The target is a universal stress protein.

Target sequence: MAYKNILVGIDGSKRAERAFETAVDLAKVFSAKLYLVWVVNRDRGMDSSFGVNEDFYQDFAKRTKKQLQIYLKKAQDKGADASATVIIGSIKTVLAYDFPDQHDIDLIVLGSTGINAVEKMLQGSHTDYVVRHAKADVLVVK

Starting minibinder sequence: MVEVKIEDGILYVKFKVDKALLEGKYFFVSYGENNDILGILEIDKETGILNAKVKLEEDDDDIDSVEVNALKKDDIDTVIELVSVDKDDIIFR

Backbone model:
Amino acid sequence: MAYKNILVGIDGSKRAERAFETAVDLAKVFSAKLYLVWVVNRDRGMDSSFGVNEDFYQDFAKRTKKQLQIYLKKAQDKGADASATVIIGSIKTVLAYDFPDQHDIDLIVLGSTGINAVEKMLQGSHTDYVVRHAKADVLVVK
Amino acid sequence: MVEVKIEDGILYVKFKVDKALLEGKYFFVSYGENNDILGILEIDKETGILNAKVKLEEDDDDIDSVEVNALKKDDIDTVIELVSVDKDDIIFR
């Protein structure tokens, strides 16, 4: 069975950009729906004052949405059937469970690293988690 | 003035900023090339010191640097990196 619903995680990193380009090509090859998802991670802090900072997350998400629209246009200009979504939430939960379950994602495309400058040592923290826990096939682009 | 400490898996950030720079901005801590948000800095009005306290996730235990940033409320396309604190300057306990 060819892939029908492809999720690609966008985070602004160069490796996520390579993942994006690969996902666009695959979506065209399979005639699949491509879902561009950028997660604004919310659950890092311990301080209950995060509730009083809702304005920050809303404004950061607006900024992120503008950036994501650039990727959406690139995908559409290349002929992909694409949509774009910014989600404020847990990166690991959204990419491994929530979004795939809601959209019947059968392929998840992620960059090999999305964090820190130690290129030789670490994969992106959420990428490793998604590979291990997602039910969909996962493609890690290096 | 900036101080970054990691103790028992918790990241503490203190950042003194000129009061003239406080208006119209959010201040937040990030790391990595994708600017992963670690936490939001909140002002102690009495001292003028911005503070954050962030529980680190298991896969955050090799942080090479931490950035303190400002996001302008009237121009959300503008993020200003105020300081980057390298691992060598982070206090571990």
């Amino acid at each position: 069975m060819a892939y029908k619903n492809i999720l690609v995680g966008i985070d602004g990193s160069k490796r996520a950009e390579r993942a994006f380009e690969t996902a666009v090509d695959l979506a065209k090859v399979f005639s699949a729906k491509l879902y561009l998802v950028w997660v604004v991670n919310r659950d890092r802090g311990m301080d209950s004052s995060f509730g009083v900072n809702e304005d920050f997350y809303q404004d950061f998400a607006k900024r992120t949405k503008k950036q994501l629209q650039i990727y959406l246009k690139k995908a559409q200009d290349k002929g992909a059937d694409a949509s774009a979504t910014v989600i404020i939430g847990s990166i690991k939960t959204v990419l491994a469970y929530d979004f795939p379950d809601q959209h019947d994602i059968d392929l998840i495309v992620l960059g090999s690293t999305g964090i820190n400058a130690v290129e030789k040592m670490l994969q992106g923290s959420h990428t490793d988690y998604v590979v291990r826990h997602a039910k969909a096939d996962v493609l890690v682009v290096k | 003035m900036v101080e970054v400490k990691i103790e028992d898996g918790i990241l503490y950030v203190k950042f003194k900023v000129d009061k003239a720079l406080l208006e119209g901005k959010y201040f937040f801590v990030s790391y990595g090339e994708n600017n992963d948000i670690l936490g939001i800095l909140e002002i102690d009005k009495e001292t003028g010191i911005l503070n954050a306290k962030v529980k680190l996730e298991e896969d955050d235990d090799d942080i090479d640097s931490v950035e303190v940033n400002a996001l302008k409320k009237d121009d959300i396309d503008t993020v200003i990196e105020l300081v980057s604190v390298d691992k060598d300057d982070i206090i571990f306990r």

All structures and binding outcomes described here are computed predictions, with no measured affinities behind them.

Step 1 introduces E33→Y and L38→S into the starting design, the initial reference, and predicted binding is greatly reduced. In the reference, binder loop residue E33 lies against target S13, hydrogen-bonds to the K14 backbone and forms a salt bridge with R15, while binder L38, on strand 4, rests on target R44. The variant cannot be placed reliably on the target, so its contacts are unknown, and this step cannot separate the two substitutions.

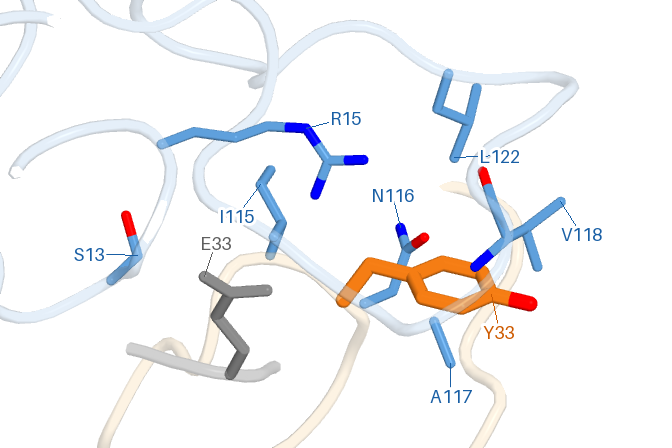
E33→Y is overlaid on the reference pose near target S13, R15 and I115, with the old side chain gray, the new one orange and target residues blue. Throughout, dashed lines are the polar contacts of just the one model drawn; the text follows the consensus of the predictions, so the two can differ.

Step 2 tests L38→S alone, which is predicted to impair binding severely. Again no reliable binding mode emerges. The small, polar serine probably cannot replace leucine against the aliphatic stem of target R44, and it may also weaken the binder's sheet. This substitution is enough to account for step 1, leaving the effect of E33→Y unresolved.

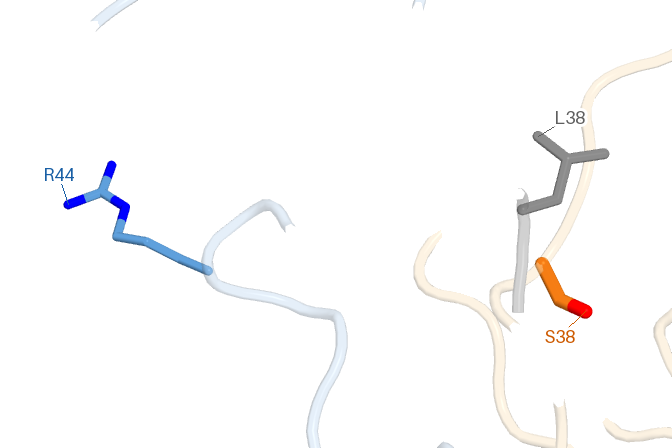
L38→S is shown beside target R44.

Step 3 combines Y31→K and I40→V, and the variant outperforms the reference in silico. On strand 3, binder Y31 hydrogen-bonds to target R44 and touches R44 and I115, whereas K31 only places a like charge near R44, which seems unfavorable. On strand 4, binder V40 keeps the isoleucine's contacts with target N53, F56 and Y57 and adds a backbone hydrogen bond to D47 as the binder shifts. The smaller side chain may allow a better fit, but neither substitution can be credited separately. Both enter the reference.

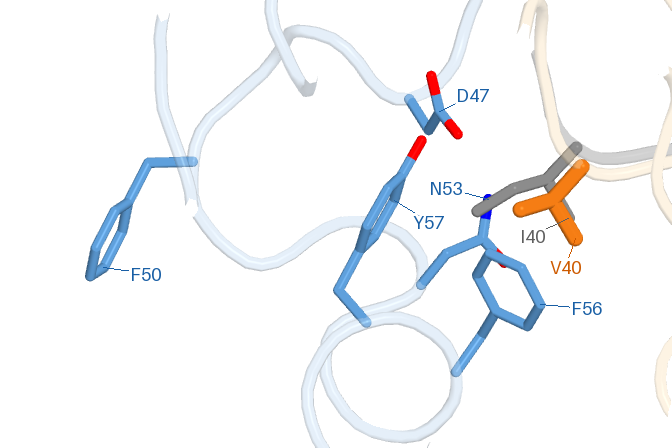
I40→V is shown among target D47, F50, N53, F56 and Y57.

In step 4, V54→T and V79→G together reduce predicted binding. Binder position 54, on strand 6, trades contact with target G45 for M46, and position 79, on strand 8, loses most of its contact with target R63. The binder also moves, and its V40 loses the hydrogen bond to target D47. Lost nonpolar packing on R63 is a plausible cause, although the threonine may contribute.

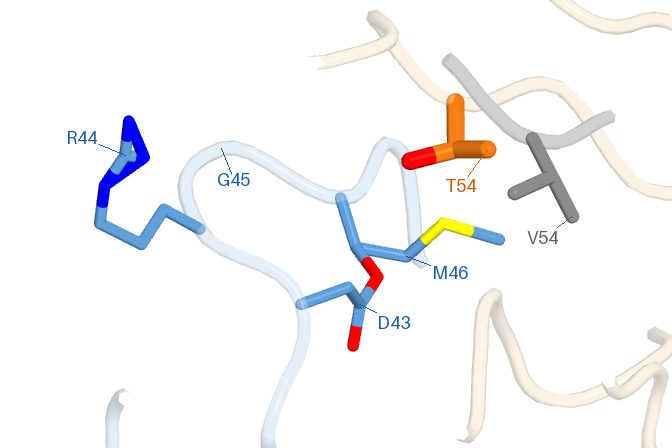
V54→T is shown next to target D43, R44, G45 and M46.

Step 5 makes F28→M, I76→F and D77→N, a set predicted to be very harmful. In the reference, binder F28 on strand 3 meets target F56 and F60. Binder loop residue I76 sits against target D59, K62 and R63, with a backbone hydrogen bond to R63, and binder D77 pairs with target K66. The variant yields no dependable complex. Losing an aromatic ring, crowding the loop or removing a charge could each be responsible.

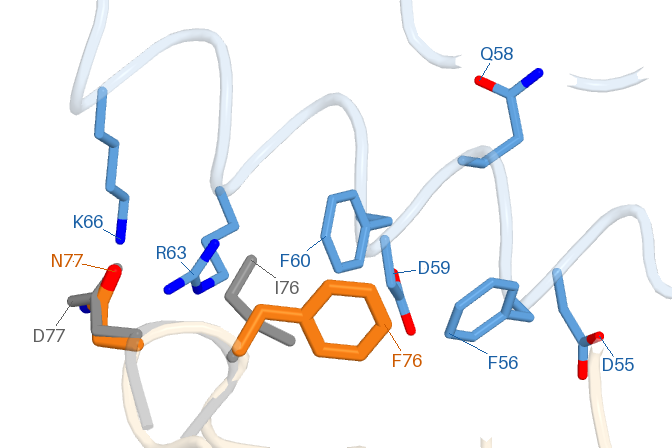
I76→F and D77→N are overlaid on the reference pose near target D59, F60, R63 and K66.

With A52→G and L71→M in step 6, predicted binding is essentially unchanged. Binder position 52, on strand 6, gives up a marginal contact with target M46. On strand 7, binder M71 reaches target D59 and F60 in addition to F56, which leucine already touches. The hydrogen bond from binder V40 to target D47 disappears. These changes may be minor or may cancel, and the reference is retained.

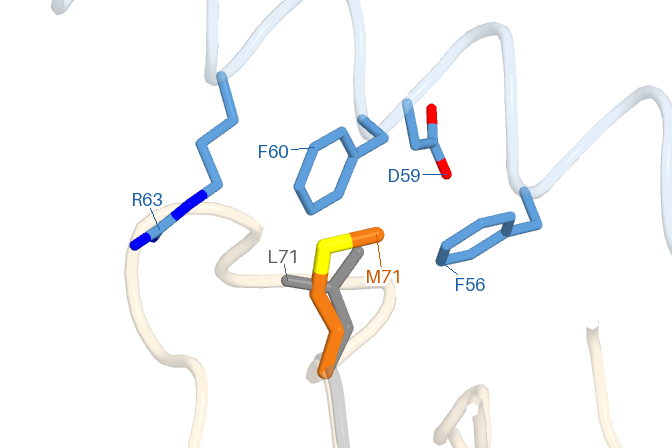
L71→M is shown with target F56, D59, F60 and R63.

Step 7, V79→A, underperforms in silico. Like glycine in step 4, alanine scarcely reaches target R63. Elsewhere, binder E57 gains contact with target R44, and binder V40 loses its bond to target D47. Both truncations suggest that position 79 needs enough nonpolar bulk to cover the stem of R63, and valine's preference for strands may also matter.

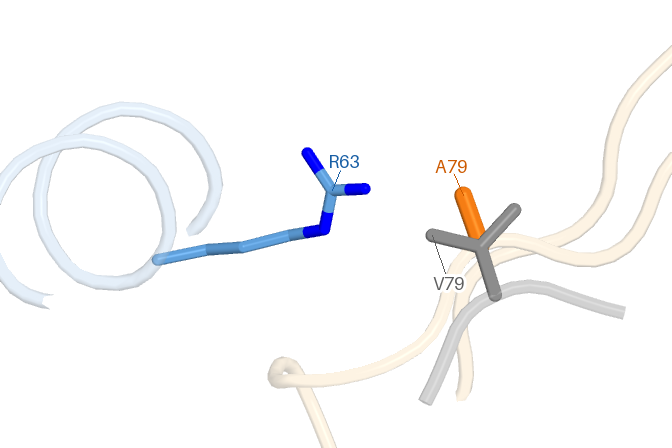
V79→A is shown opposite target R63.

Step 8 introduces N35→L, which is predicted to improve binding. Binder loop residue N35 only grazes target F60, whereas leucine packs against it, and binder V40 gains packing with target D47. A hydrophobic side chain is probably a better neighbor for the phenyl ring than a polar amide. This variant becomes the reference.

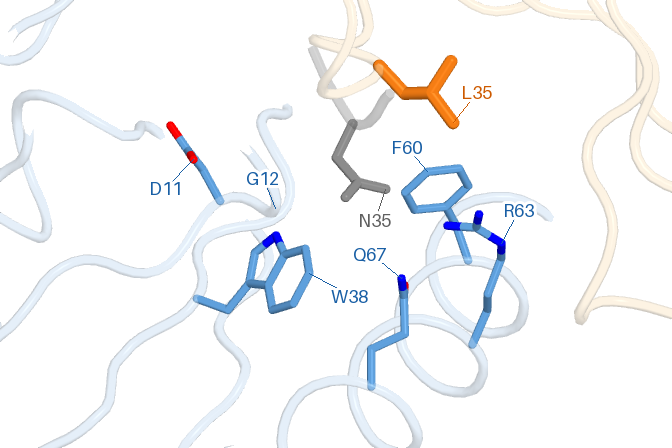
N35→L is shown near target D11, W38, F60 and R63.

Step 9 pairs Y26→F with E42→D, and predicted binding is sharply reduced. On strand 3, binder F26 still lies against target D55, F56 and D59, but lacks the tyrosine's hydrogen bonds to D59 and the D55 backbone. Binder position 42, on strand 5, has no stable target contact before or after, and binder V40 loses its contacts with target D47. The missing hydroxyl is the likeliest explanation, though it is not tested alone.

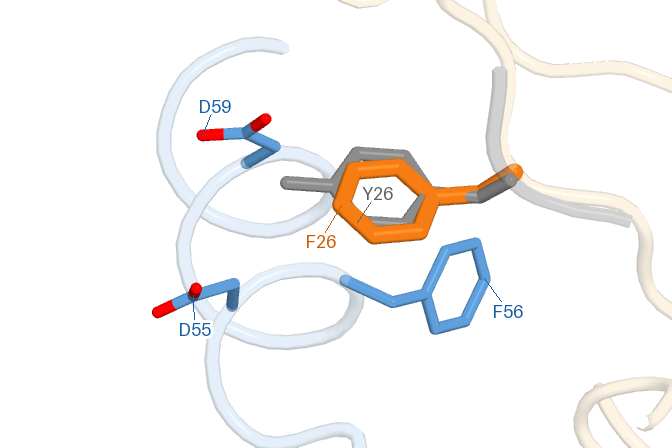
Y26→F is shown against target D55, F56 and D59.

In step 10, F28→W is predicted to be strongly harmful. Tryptophan contacts target F56 and F60 just as phenylalanine does, but other parts of the interface change. Binder N34 loses its hydrogen bond and packing with target D11, and binder L38 leaves target R44, while binder D36 gains a hydrogen bond to target H126. The larger ring may fit only at the expense of these other contacts.

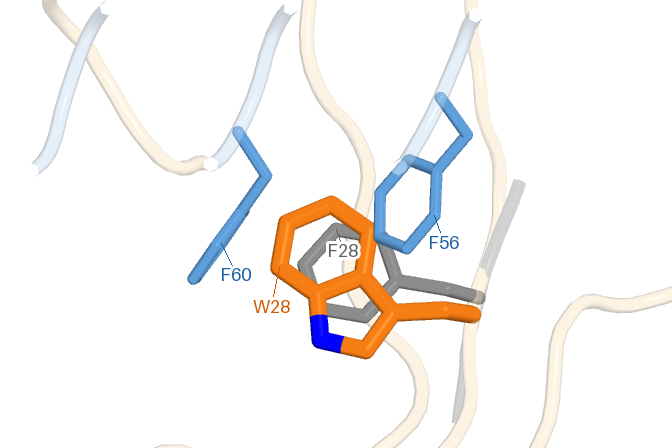
F28→W is shown with target F56 and F60.

Step 11 makes D60→E and leaves predicted binding about the same. Binder loop residue D60 forms a salt bridge with target R44, whereas E60 finds no steady partner here. Binder D64 also comes near the like charge of target E119, and binder V40 loses contact with target D47. The salt bridge therefore appears dispensable, and the reference stays as it is.

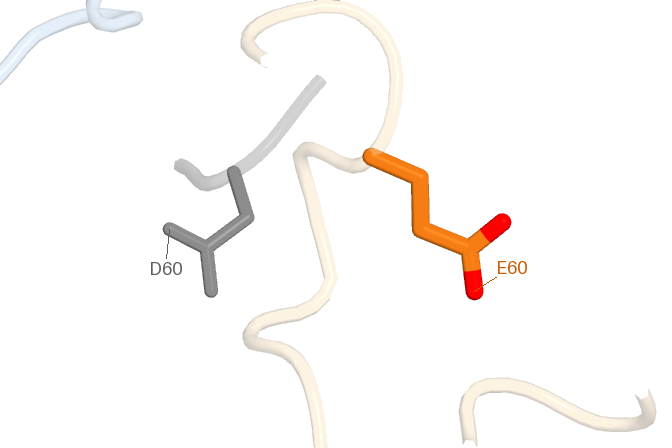
D60→E is shown with the old binder overlaid on the new pose and no target residue close enough to draw.

Step 12 combines Y26→H and I37→H, and the variant underperforms by a wide margin in silico. Binder H26 keeps the tyrosine's packing and its hydrogen bond to target D59, but not the bond to the D55 backbone. On strand 4, binder H37 still touches target F56, Y57 and F60, but lacks the isoleucine's backbone hydrogen bond to R44. The binder shifts and, among other changes, its N34 separates from target D11. A polar imidazole may suit this aromatic patch poorly, and the lost D55 bond echoes step 9, so either substitution could be at fault.

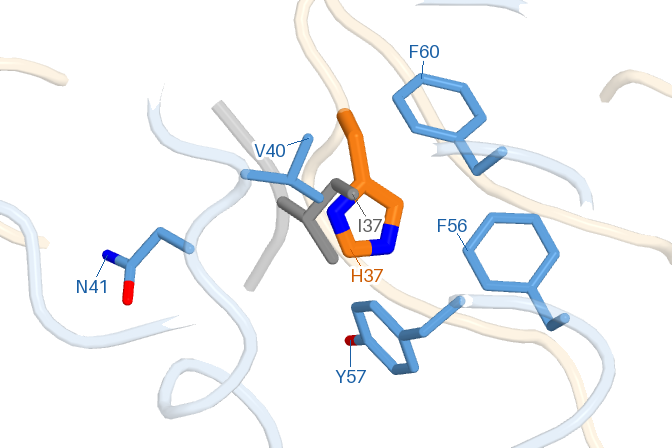
I37→H is shown among target V40, N41, F56, Y57 and F60.

Step 13, K16→E, is predicted to be harmless but brings no clear gain. Neither residue at this position on binder strand 2 engages the target steadily, which probably explains why the charge reversal is tolerated. Binder V40 again loses contact with target D47 at no evident cost, suggesting that this interaction matters little. The substitution is not adopted at this step.

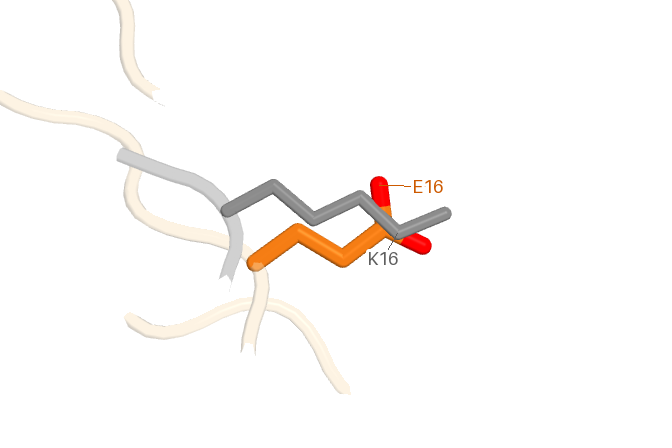
K16→E is shown with no target residue near enough to draw.

Step 14 introduces D36→E, and predicted binding is improved. On strand 4, binder D36 hydrogen-bonds to target N41 and forms a salt bridge with R44. Glutamate keeps the bridge and gives up the N41 bond, instead packing against target I91 and H126 and hydrogen-bonding to H126. Binder I37 gains a backbone hydrogen bond to target N41, while binder L35 loses its packing on target F60. The extra methylene seems to let the acid reach new partners without leaving R44. E36 is carried into the reference.

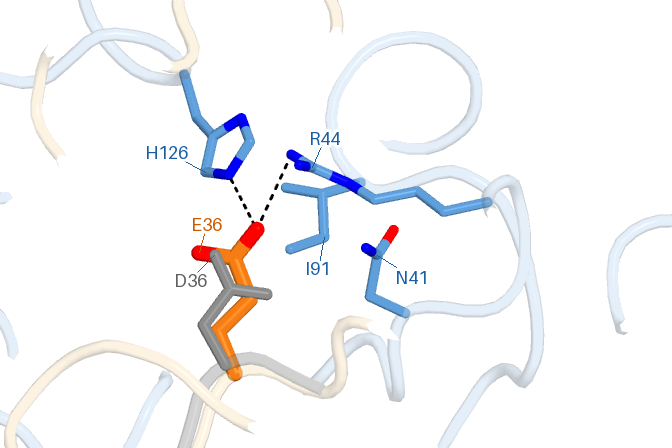
D36→E is shown with target N41, R44, I91 and H126.

In step 15, L71→M alone has no appreciable effect on predicted binding. As in step 6, methionine extends the contact from target F56 to D59 and F60. Its greater flexibility may offset the added packing, but the contacts themselves do not explain the lack of gain. Leucine is kept.

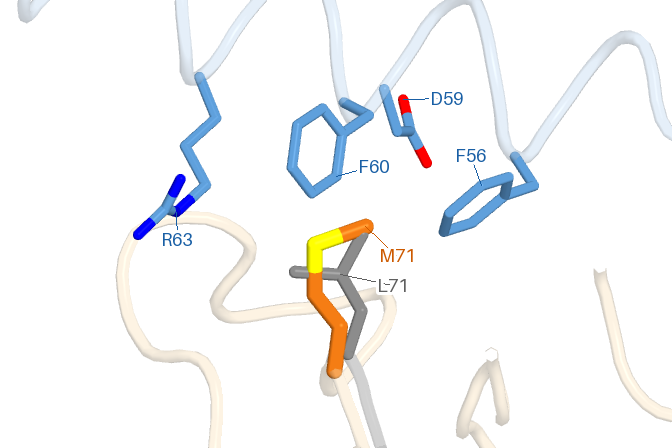
L71→M is shown beside target F56, D59, F60 and R63.

Step 16 applies K16→E to the current reference, and predicted binding is again about level. Binder position 16 still has no stable target contact. Binder K55 gains a backbone-to-backbone hydrogen bond with target R44 and packing on M46, without evident benefit, and the reference stands.

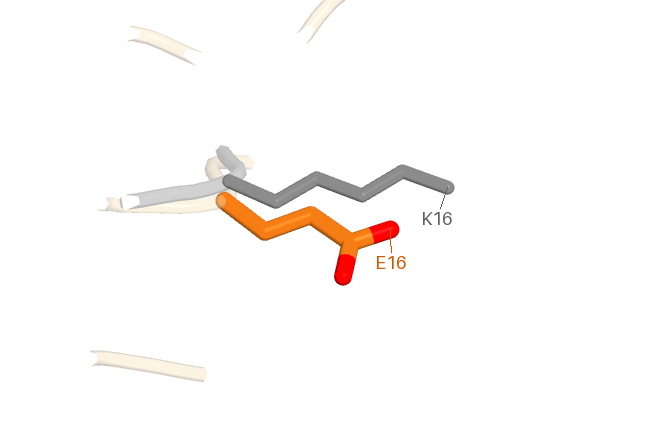
K16→E is shown on the binder, with no target residue within drawing range.

Step 17 brings together K16→E, D60→E and D77→E, a combination predicted to be helpful. Binder E16 makes no steady target contact, and binder E60 this time preserves the salt bridge with target R44. Binder E77 keeps the aspartate's salt bridge with target K66 and also packs against that lysine. Because the other two substitutions are neutral when tested alone, E77 is a plausible source of the gain, but a joint effect cannot be excluded. All three are kept.

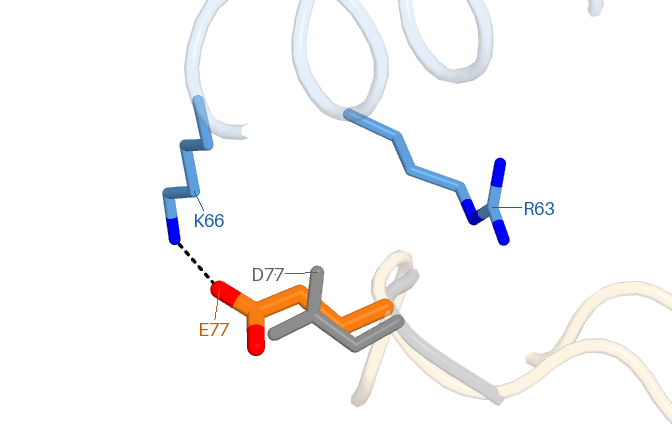
D77→E is shown near target R63 and K66.

The design from step 17 is the best overall and far outperforms the starting design in silico, with a confidently modelled interface. It carries K16→E, Y31→K, N35→L, D36→E, I40→V, D60→E and D77→E.

Final sequence: MVEVKIEDGILYVKFEVDKALLEGKYFFVSKGENLEILGVLEIDKETGILNAKVKLEEDEDDIDSVEVNALKKDDIETVIELVSVDKDDIIFR

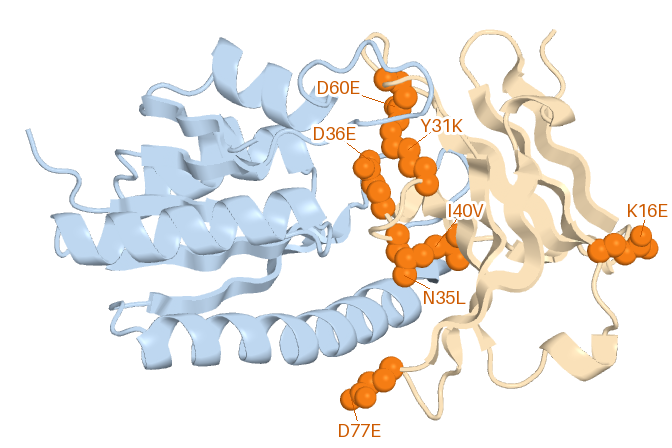
The whole final complex is shown with the target pale blue, the binder pale orange and the side chains that differ from the start as orange spheres.

The predictions favor a binder that covers the target's helical F56, Y57 and F60 patch with suitably sized hydrophobic side chains: phenylalanine at 28, isoleucine at 37, valine at 40, and leucine or methionine at 71. Leucine is also preferred to asparagine at 35, although its contact with target F60 does not persist. Along the same helix, binder Y26 supplies hydrogen bonds to target D55 and D59, and binder I76 and V79 cover target R63.

Around this core, the models favor acidic binder residues facing the target's basic ones. Glutamate at 36 spans target R44 and H126, an acid at 77 pairs with target K66, and binder E57 and D59 pair with target K92. Either acid is tolerated at binder position 60, and either charge at 16.

The predictions argue against serine in place of binder L38, even though that leucine has no steady target contact in the final model, and against tryptophan at 28 or a smaller residue at 79. Replacing binder Y26, placing histidine at 37, and combining F28→M, I76→F and D77→N also look unfavorable, though that evidence comes only from variants with several substitutions.